A minibinder against a transporter associated domain from Rhodobacterales

A lone histidine marked the binding site on the target, a transporter associated domain-containing protein from Rhodobacterales. It stood where an acidic loop ran into a largely hydrophobic strand, with several arginines on other strands nearby. All structures and binding effects described here were predicted by a model, and none is an experimental finding.

The target sequence was: MLVNFYTPREDDHELILATRLDILGALPRVGDEIHIDDFQGVVSVVRWRIKDEKRLVAVMVDERSLD

The starting binder, of 89 residues, was: ERIIVTYEGEAYLEDKNGNVVPATITAVQDGNTLTITITFADGTRTFTVDVDPDDPYAENVPDAIADVLDDNLDLEIIAMRLRYRIERQ

In silico complex, binder last:
């Protein structure tokens, strides 16, 4: 199952990371702090989409300066 | 209004033997058509697939790339990052 981390941008959104759930270990929850390389932010939405027996998860992350 | 979306990024992929394969990924979405170019150390592969241009949060692009990798190259995504650029025409 692919888990896609997105952040909003001016016209659309950017894919920060797409990875497998078995690599990630667990789905993040709304309010969690996310640090991926130089990107950091807070999870705002965890969206599930179930299509043709696929489970797709989009994790929306609001970029923050978390220092 | 015609919208062209260009995607650029990098991926670490896993082959059937568990080896990590780095790749550069570019894709161009023109309406229903997504053209995916995957560049490896030893060559480049190009694929064209149909996508839904109205799919929210661009689920069609990362998942279409994953399907192309699995169906054609027997590769799975470990990690992929994509940057977007939108052109209105």
């Amino acid at each position: 199952m692919l888990v896609n981390f997105y952040t909003p941008r001016e016209d659309d959104h950017e894919l920060i990371l797409a990875t497998r759930l078995d690599i990630l270990g667990a789905l993040p929850r709304v309010g969690d702090e996310i640090h991926i390389d130089d990107f950091q932010g807070v999870v705002s939405v965890v969206r599930w989409r179930i299509k043709d027996e696929k489970r797709l998860v989009a994790v929306m992350v609001d970029e923050r300066s978390l220092d | 209004e015609r919208i062209i979306v260009t995607y650029e990024g990098e991926a670490y992929l896993e082959d059937k033997n568990g080896n990590v394969v780095p790749a550069t990924i570019t894709a161009v979405q023109d309406g229903n058509t997504l053209t995916i170019t995957i560049t490896f150390a030893d060559g480049t592969r190009t694929f064209t697939v149909d996508v839904d241009p109205d799919d929210p949060y661009a689920e069609n692009v990362p998942d279409a790339i994953a399907d192309v990798l699995d169906d054609n190259l027997d590769l799975e995504i470990i990690a992929m990052r994509l940057r977007y650029r939108i052109e209105r025409q």

The binder's fifth strand paired with the target through backbone hydrogen bonds, from Met80 to target Ala18 and from Leu82 to target Leu15. Its first helix lay against a neighbouring surface that included target Tyr6, His13 and Arg49. Each step was compared with the parent sequence, meaning the best design up to that point.

The first step put leucine in place of Ile78 and isoleucine in place of Leu82, both on the fifth strand, and predicted binding decreased. Position 78 kept its contacts with target Thr19 and Ile23. Position 82 still rested on target Leu15 but lost the backbone hydrogen bond, as binder Ile77 lost its own to target Arg20. Looser strand pairing may have been the cause.

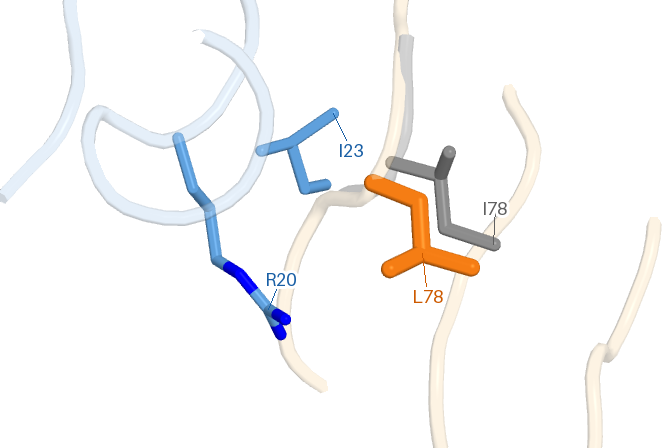
Leucine (orange) in place of binder Ile78 (gray), with target Arg20 and Ile23 in blue. Here and below, any dashes link polar atoms that lie close in one sampled model; the text goes by what most predictions agree on, which may be fewer bonds.

Methionine in place of the binder's Glu14, on the first strand, left affinity lower than before, the model suggested. A salt bridge to target Arg20 gave way to a glancing contact, and the links from binder Ile77 to Arg20 and binder Arg88 to target Asp11 disappeared. A neutral side chain was presumably a poorer partner for the arginine.

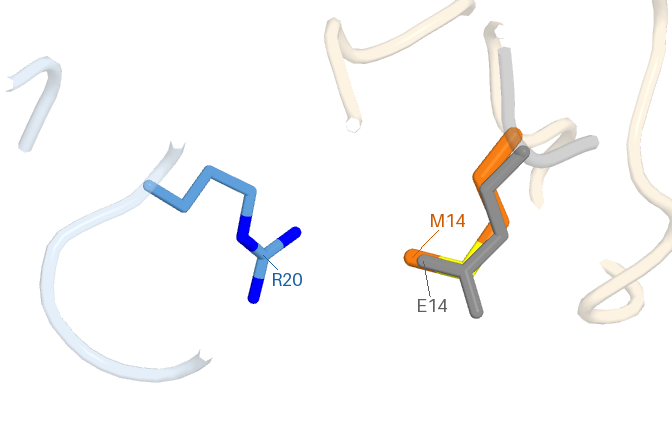
Methionine in place of binder Glu14, with target Arg20.

All told, the variant with methionine in place of Ile86 and glutamate in place of Arg88 was predicted to bind no differently. These residues, at the end of the fifth strand, gave up packing against target Asp11 and Asp12 and a salt bridge to Asp11. Those peripheral contacts apparently counted for little, and the parent sequence stood.

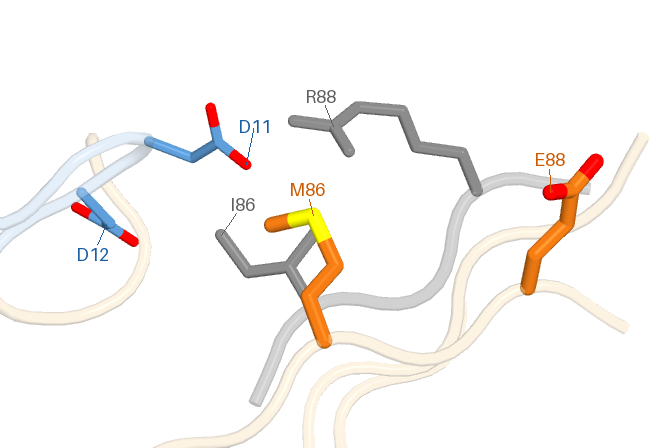
Methionine and glutamate in place of binder Ile86 and Arg88, with target Asp11 and Asp12.

As long as it carried aspartate in place of Pro56 and proline in place of Tyr84, the binder was expected to outbind the parent sequence. Position 56, in a loop, lost a faint contact with target Arg49. On the fifth strand, proline lay against target Asp12, His13 and Glu14 as tyrosine had, and binder Arg83 newly met target Glu14, although the hydrogen bond from Ile77 to target Arg20 lapsed. Proline may have fixed the backbone in a suitable shape, but this step did not separate the two replacements. Both were carried forward.

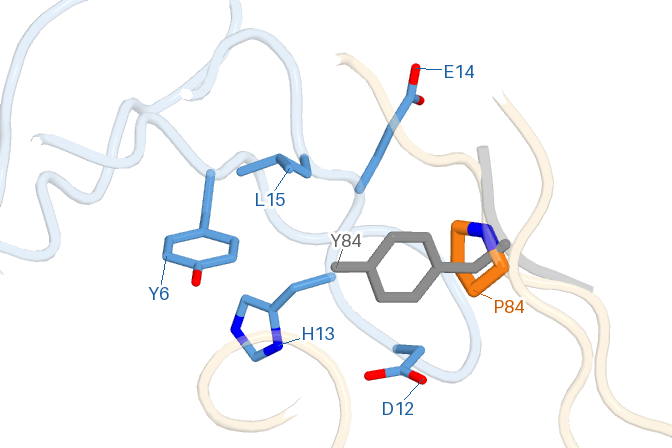
Proline in place of binder Tyr84, with target Tyr6, Asp12, His13, Glu14 and Leu15.

With glutamine in place of Ala66 and arginine in place of Glu87, the modelled binder held the target about as firmly. Glutamine, on the helix, only grazed target Leu2, like the alanine before it, and position 87 on the fifth strand found no partner. A hydrogen bond appeared between binder Asp63 and target Asn4, but the pair was set aside.

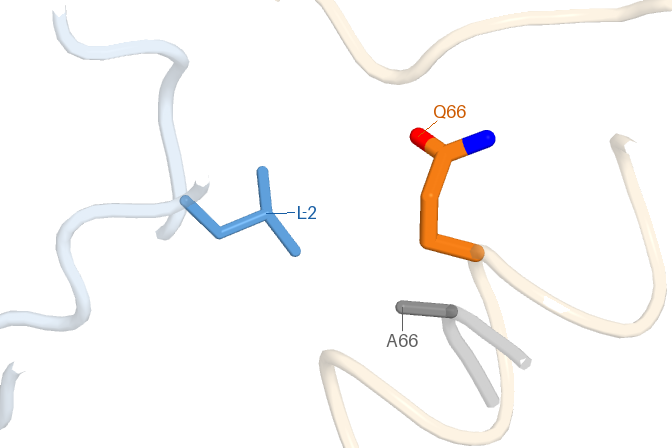
Glutamine in place of binder Ala66, with target Leu2.

For leucine in place of Pro84, the computed change in binding was a decrease. Proline had covered target Asp12, His13 and Glu14, whereas leucine reached only Asp12, and binder Arg83 came away from target Glu14. This single replacement suggested that the ring's shape or stiffness mattered more than hydrophobic bulk. Proline stayed.

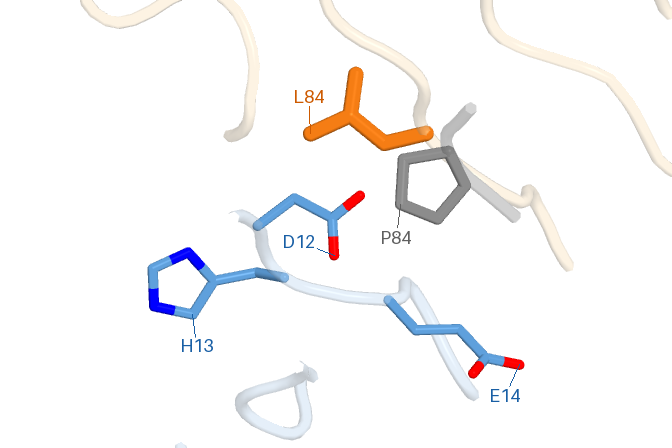
Leucine in place of binder Pro84, with target Asp12, His13 and Glu14.

The model suggested that aspartate in place of Pro62, with glutamate in place of Leu82, left affinity about where it was. On the helix, position 62 traded contact with target Leu15 for packing and a hydrogen bond with target Tyr6, and binder Asp63 gained a salt bridge to target Arg49. Glutamate preserved both the backbone bond and the packing against Leu15, perhaps using its methylene groups for the latter. Neither replacement was retained.

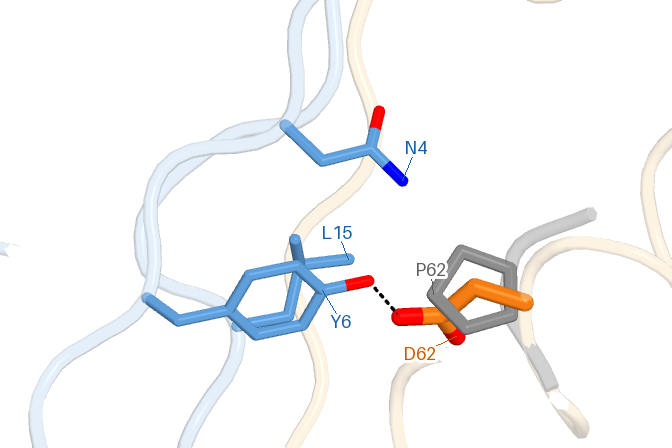
Aspartate in place of binder Pro62, with target Asn4, Tyr6 and Leu15.

The variant with valine in place of Ile78 and phenylalanine in place of Leu82 was predicted to bind far more weakly. The contacts with target Leu15, Thr19 and Ile23 all persisted and did not explain the loss.

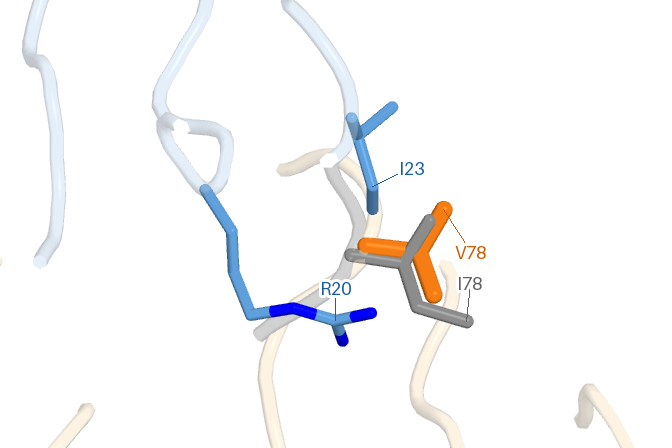
Valine in place of binder Ile78, with target Arg20 and Ile23.

With arginine in place of Glu87 as its only replacement, the binder was expected to track the parent sequence closely. Neither side chain made lasting contact with the target, which probably explained the indifference to reversed charge. The parent sequence was unchanged.

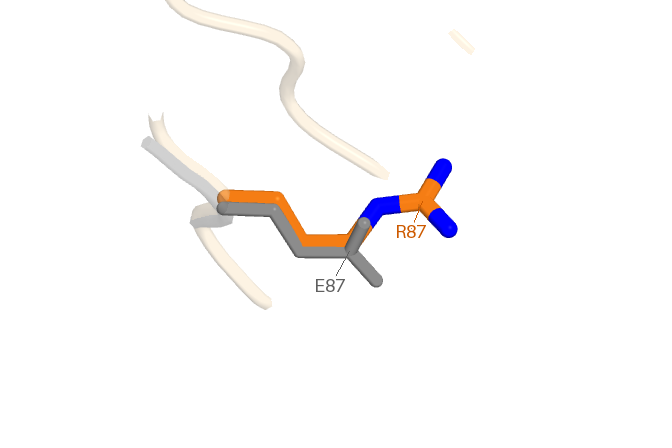
Arginine in place of binder Glu87, with no target residue near enough to be drawn.

With alanine in place of Ile77 and methionine in place of Arg81, both on the fifth strand, the modelled binder held the target far less firmly. Alanine lost the packing against target Leu2 and merely brushed target Arg20. Arginine had formed a salt bridge with target Glu14 and lain along target Ile16, whereas methionine settled on target Leu17. Either the lost hydrophobic contact or the lost charge pair could have been responsible.

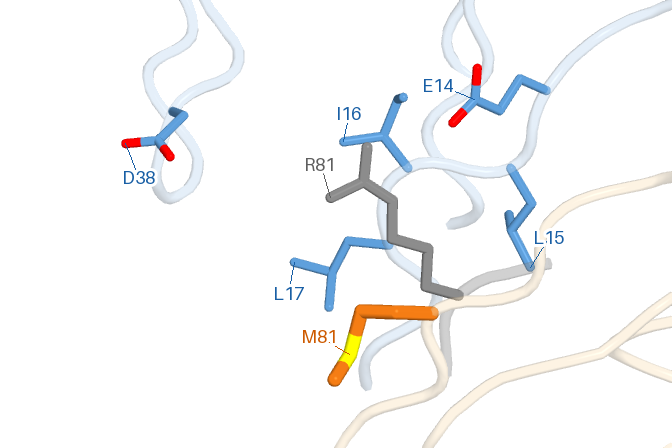
Methionine in place of binder Arg81, with target Glu14, Leu15, Ile16, Leu17 and Asp38.

For alanine in place of Pro62, together with arginine in place of Glu87, the predicted change in binding was an increase. Proline had pressed on target Leu15, while alanine only skimmed it and target Asn4 and Tyr6. Elsewhere, binder Tyr7 formed a hydrogen bond to the backbone of target His13, binder Asp56 bonded to the same histidine, and binder Asp63 left target Leu56 for a salt bridge with Arg49. Arg87 still touched nothing steadily and had been neutral alone, so alanine was the likely cause, perhaps by letting the helix settle differently. Both replacements entered the parent sequence.

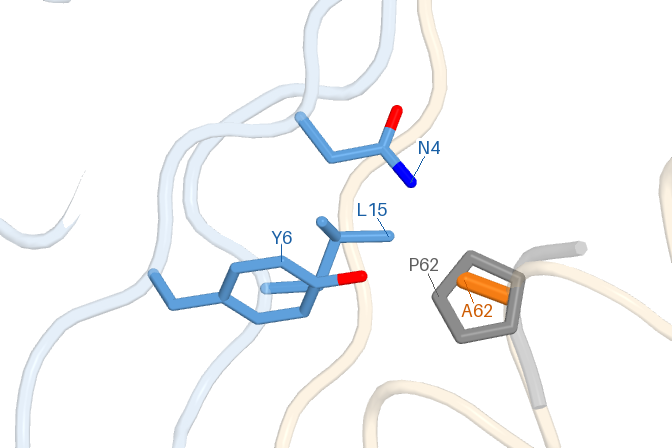
Alanine in place of binder Pro62, with target Asn4, Tyr6 and Leu15.

According to the model, lysine in place of Glu76 and asparagine in place of Met80 left affinity much as before. The fifth strand lost a salt bridge to target Arg20 and its packing from position 80 against target Leu15 and Ala18, though the backbone bond to Ala18 held. New hydrogen bonds from binder Ile77 to target Arg20 and from binder Arg81 to the backbone of target Ile16 may have compensated. The pair was not adopted.

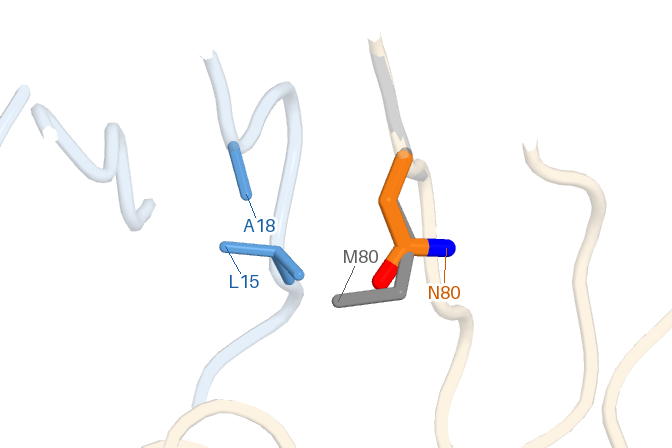
Asparagine in place of binder Met80, with target Leu15 and Ala18.

All told, the variant with isoleucine in place of Leu82 and methionine in place of Arg88 was computed to bind no differently, and the parent sequence remained. Isoleucine kept both interactions with target Leu15, and the salt bridge from position 88 to target Asp11 again seemed dispensable. This tolerance cast suspicion on position 78 in the two earlier steps that had altered it, although the parent sequence had since changed.

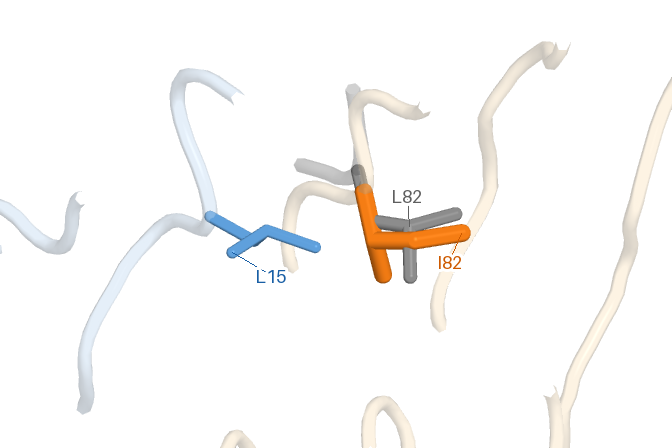
Isoleucine in place of binder Leu82, with target Leu15.

Carrying glutamate in place of Tyr7 and glutamine in place of Glu76, the binder was expected to fall far short of the parent sequence. Position 7, on the first strand, lost its hydrogen bond to target His13, position 76 lost its salt bridge to target Arg20, and the backbone bond between binder Leu82 and target Leu15 broke. Because lysine had been tolerated at 76, the tyrosine was the likelier loss, perhaps aggravated by placing an acid near target Asp12.

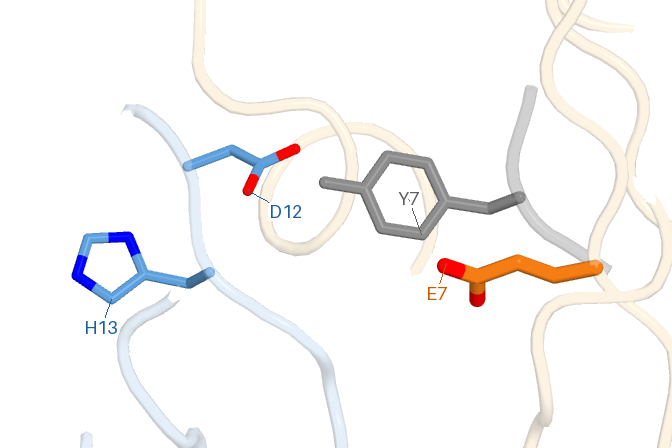
Glutamate in place of binder Tyr7, with target Asp12 and His13.

With valine in place of Ala66, the modelled binder held the target more firmly. Valine sat against target Leu2, which alanine and glutamine had scarcely reached, and binder Ile77 regained its backbone hydrogen bond to target Arg20. A compact, branched hydrocarbon seemed to fill the space beside the leucine better than a methyl group or a flexible amide. The replacement was kept.

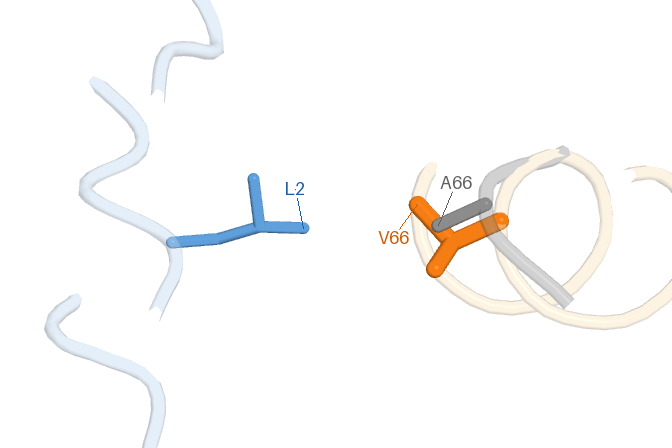
Valine in place of binder Ala66, with target Leu2.

For lysine in place of Tyr7 and glycine in place of Ala79, the predicted change in binding was a large decrease. Lysine kept the hydrogen bond to target His13 and added a salt bridge to target Asp12, while position 79 remained at the fringe of target Leu17 and Ala18. However, binder Asp56 let go of His13, and binder Ile77 of target Leu2. The missing aromatic ring, a fifth strand loosened by glycine, or both may have outweighed the new charge pair.

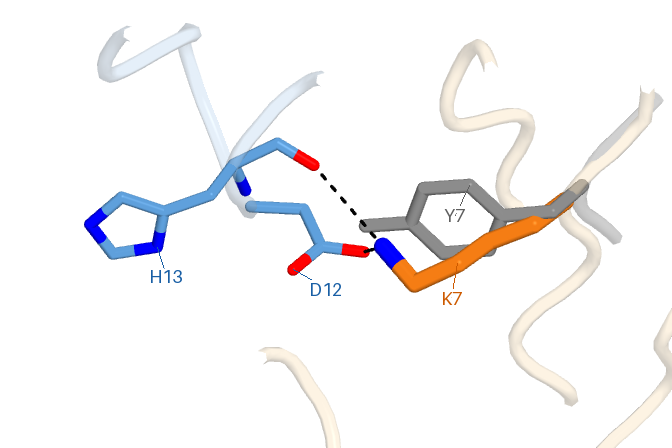
Lysine in place of binder Tyr7, with target Asp12 and His13.

The best design overall carried Asp56, Ala62, Val66, Pro84 and Arg87. It was predicted to bind far better than the starting binder, through a confidently modelled interface.

Its sequence was: ERIIVTYEGEAYLEDKNGNVVPATITAVQDGNTLTITITFADGTRTFTVDVDPDDDYAENVADAIVDVLDDNLDLEIIAMRLRPRIRRQ

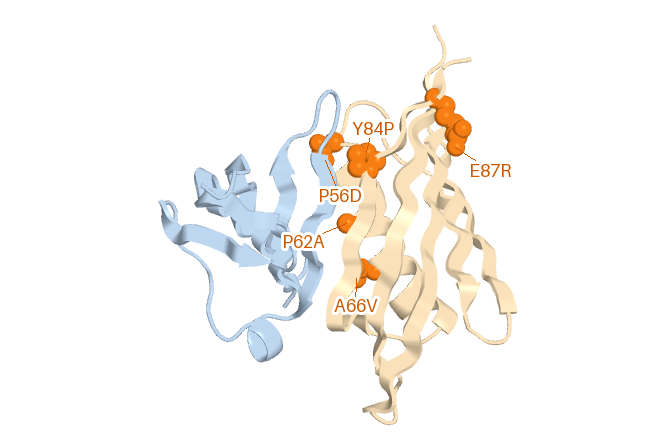
The final complex, with the target pale blue, the binder pale orange and the side chains that differ from the start as orange spheres.

The predictions favored a binder that paired its fifth strand with target Leu15 and Ala18 through the backbone of positions 80 and 82, where some variation in side chain was tolerated. Around that pairing they favored branched hydrophobic residues, with Val66 and Ile77 against target Leu2 and Ile78 against target Ile23. Near target His13 they favored proline at 84 and hydrogen bonds from Tyr7 and Asp56, along with alanine rather than proline at 62 in the helix. Acidic side chains faced the target's arginines, with the clearest support for binder Glu14 against Arg20, while binder positions 86 to 88 mattered little.

The predictions argued against methionine at binder position 14 and leucine at 84. On the less certain evidence of paired replacements, they also argued against giving up Tyr7, Ile77, Ile78 or Arg81, and against glycine at 79 or phenylalanine at 82.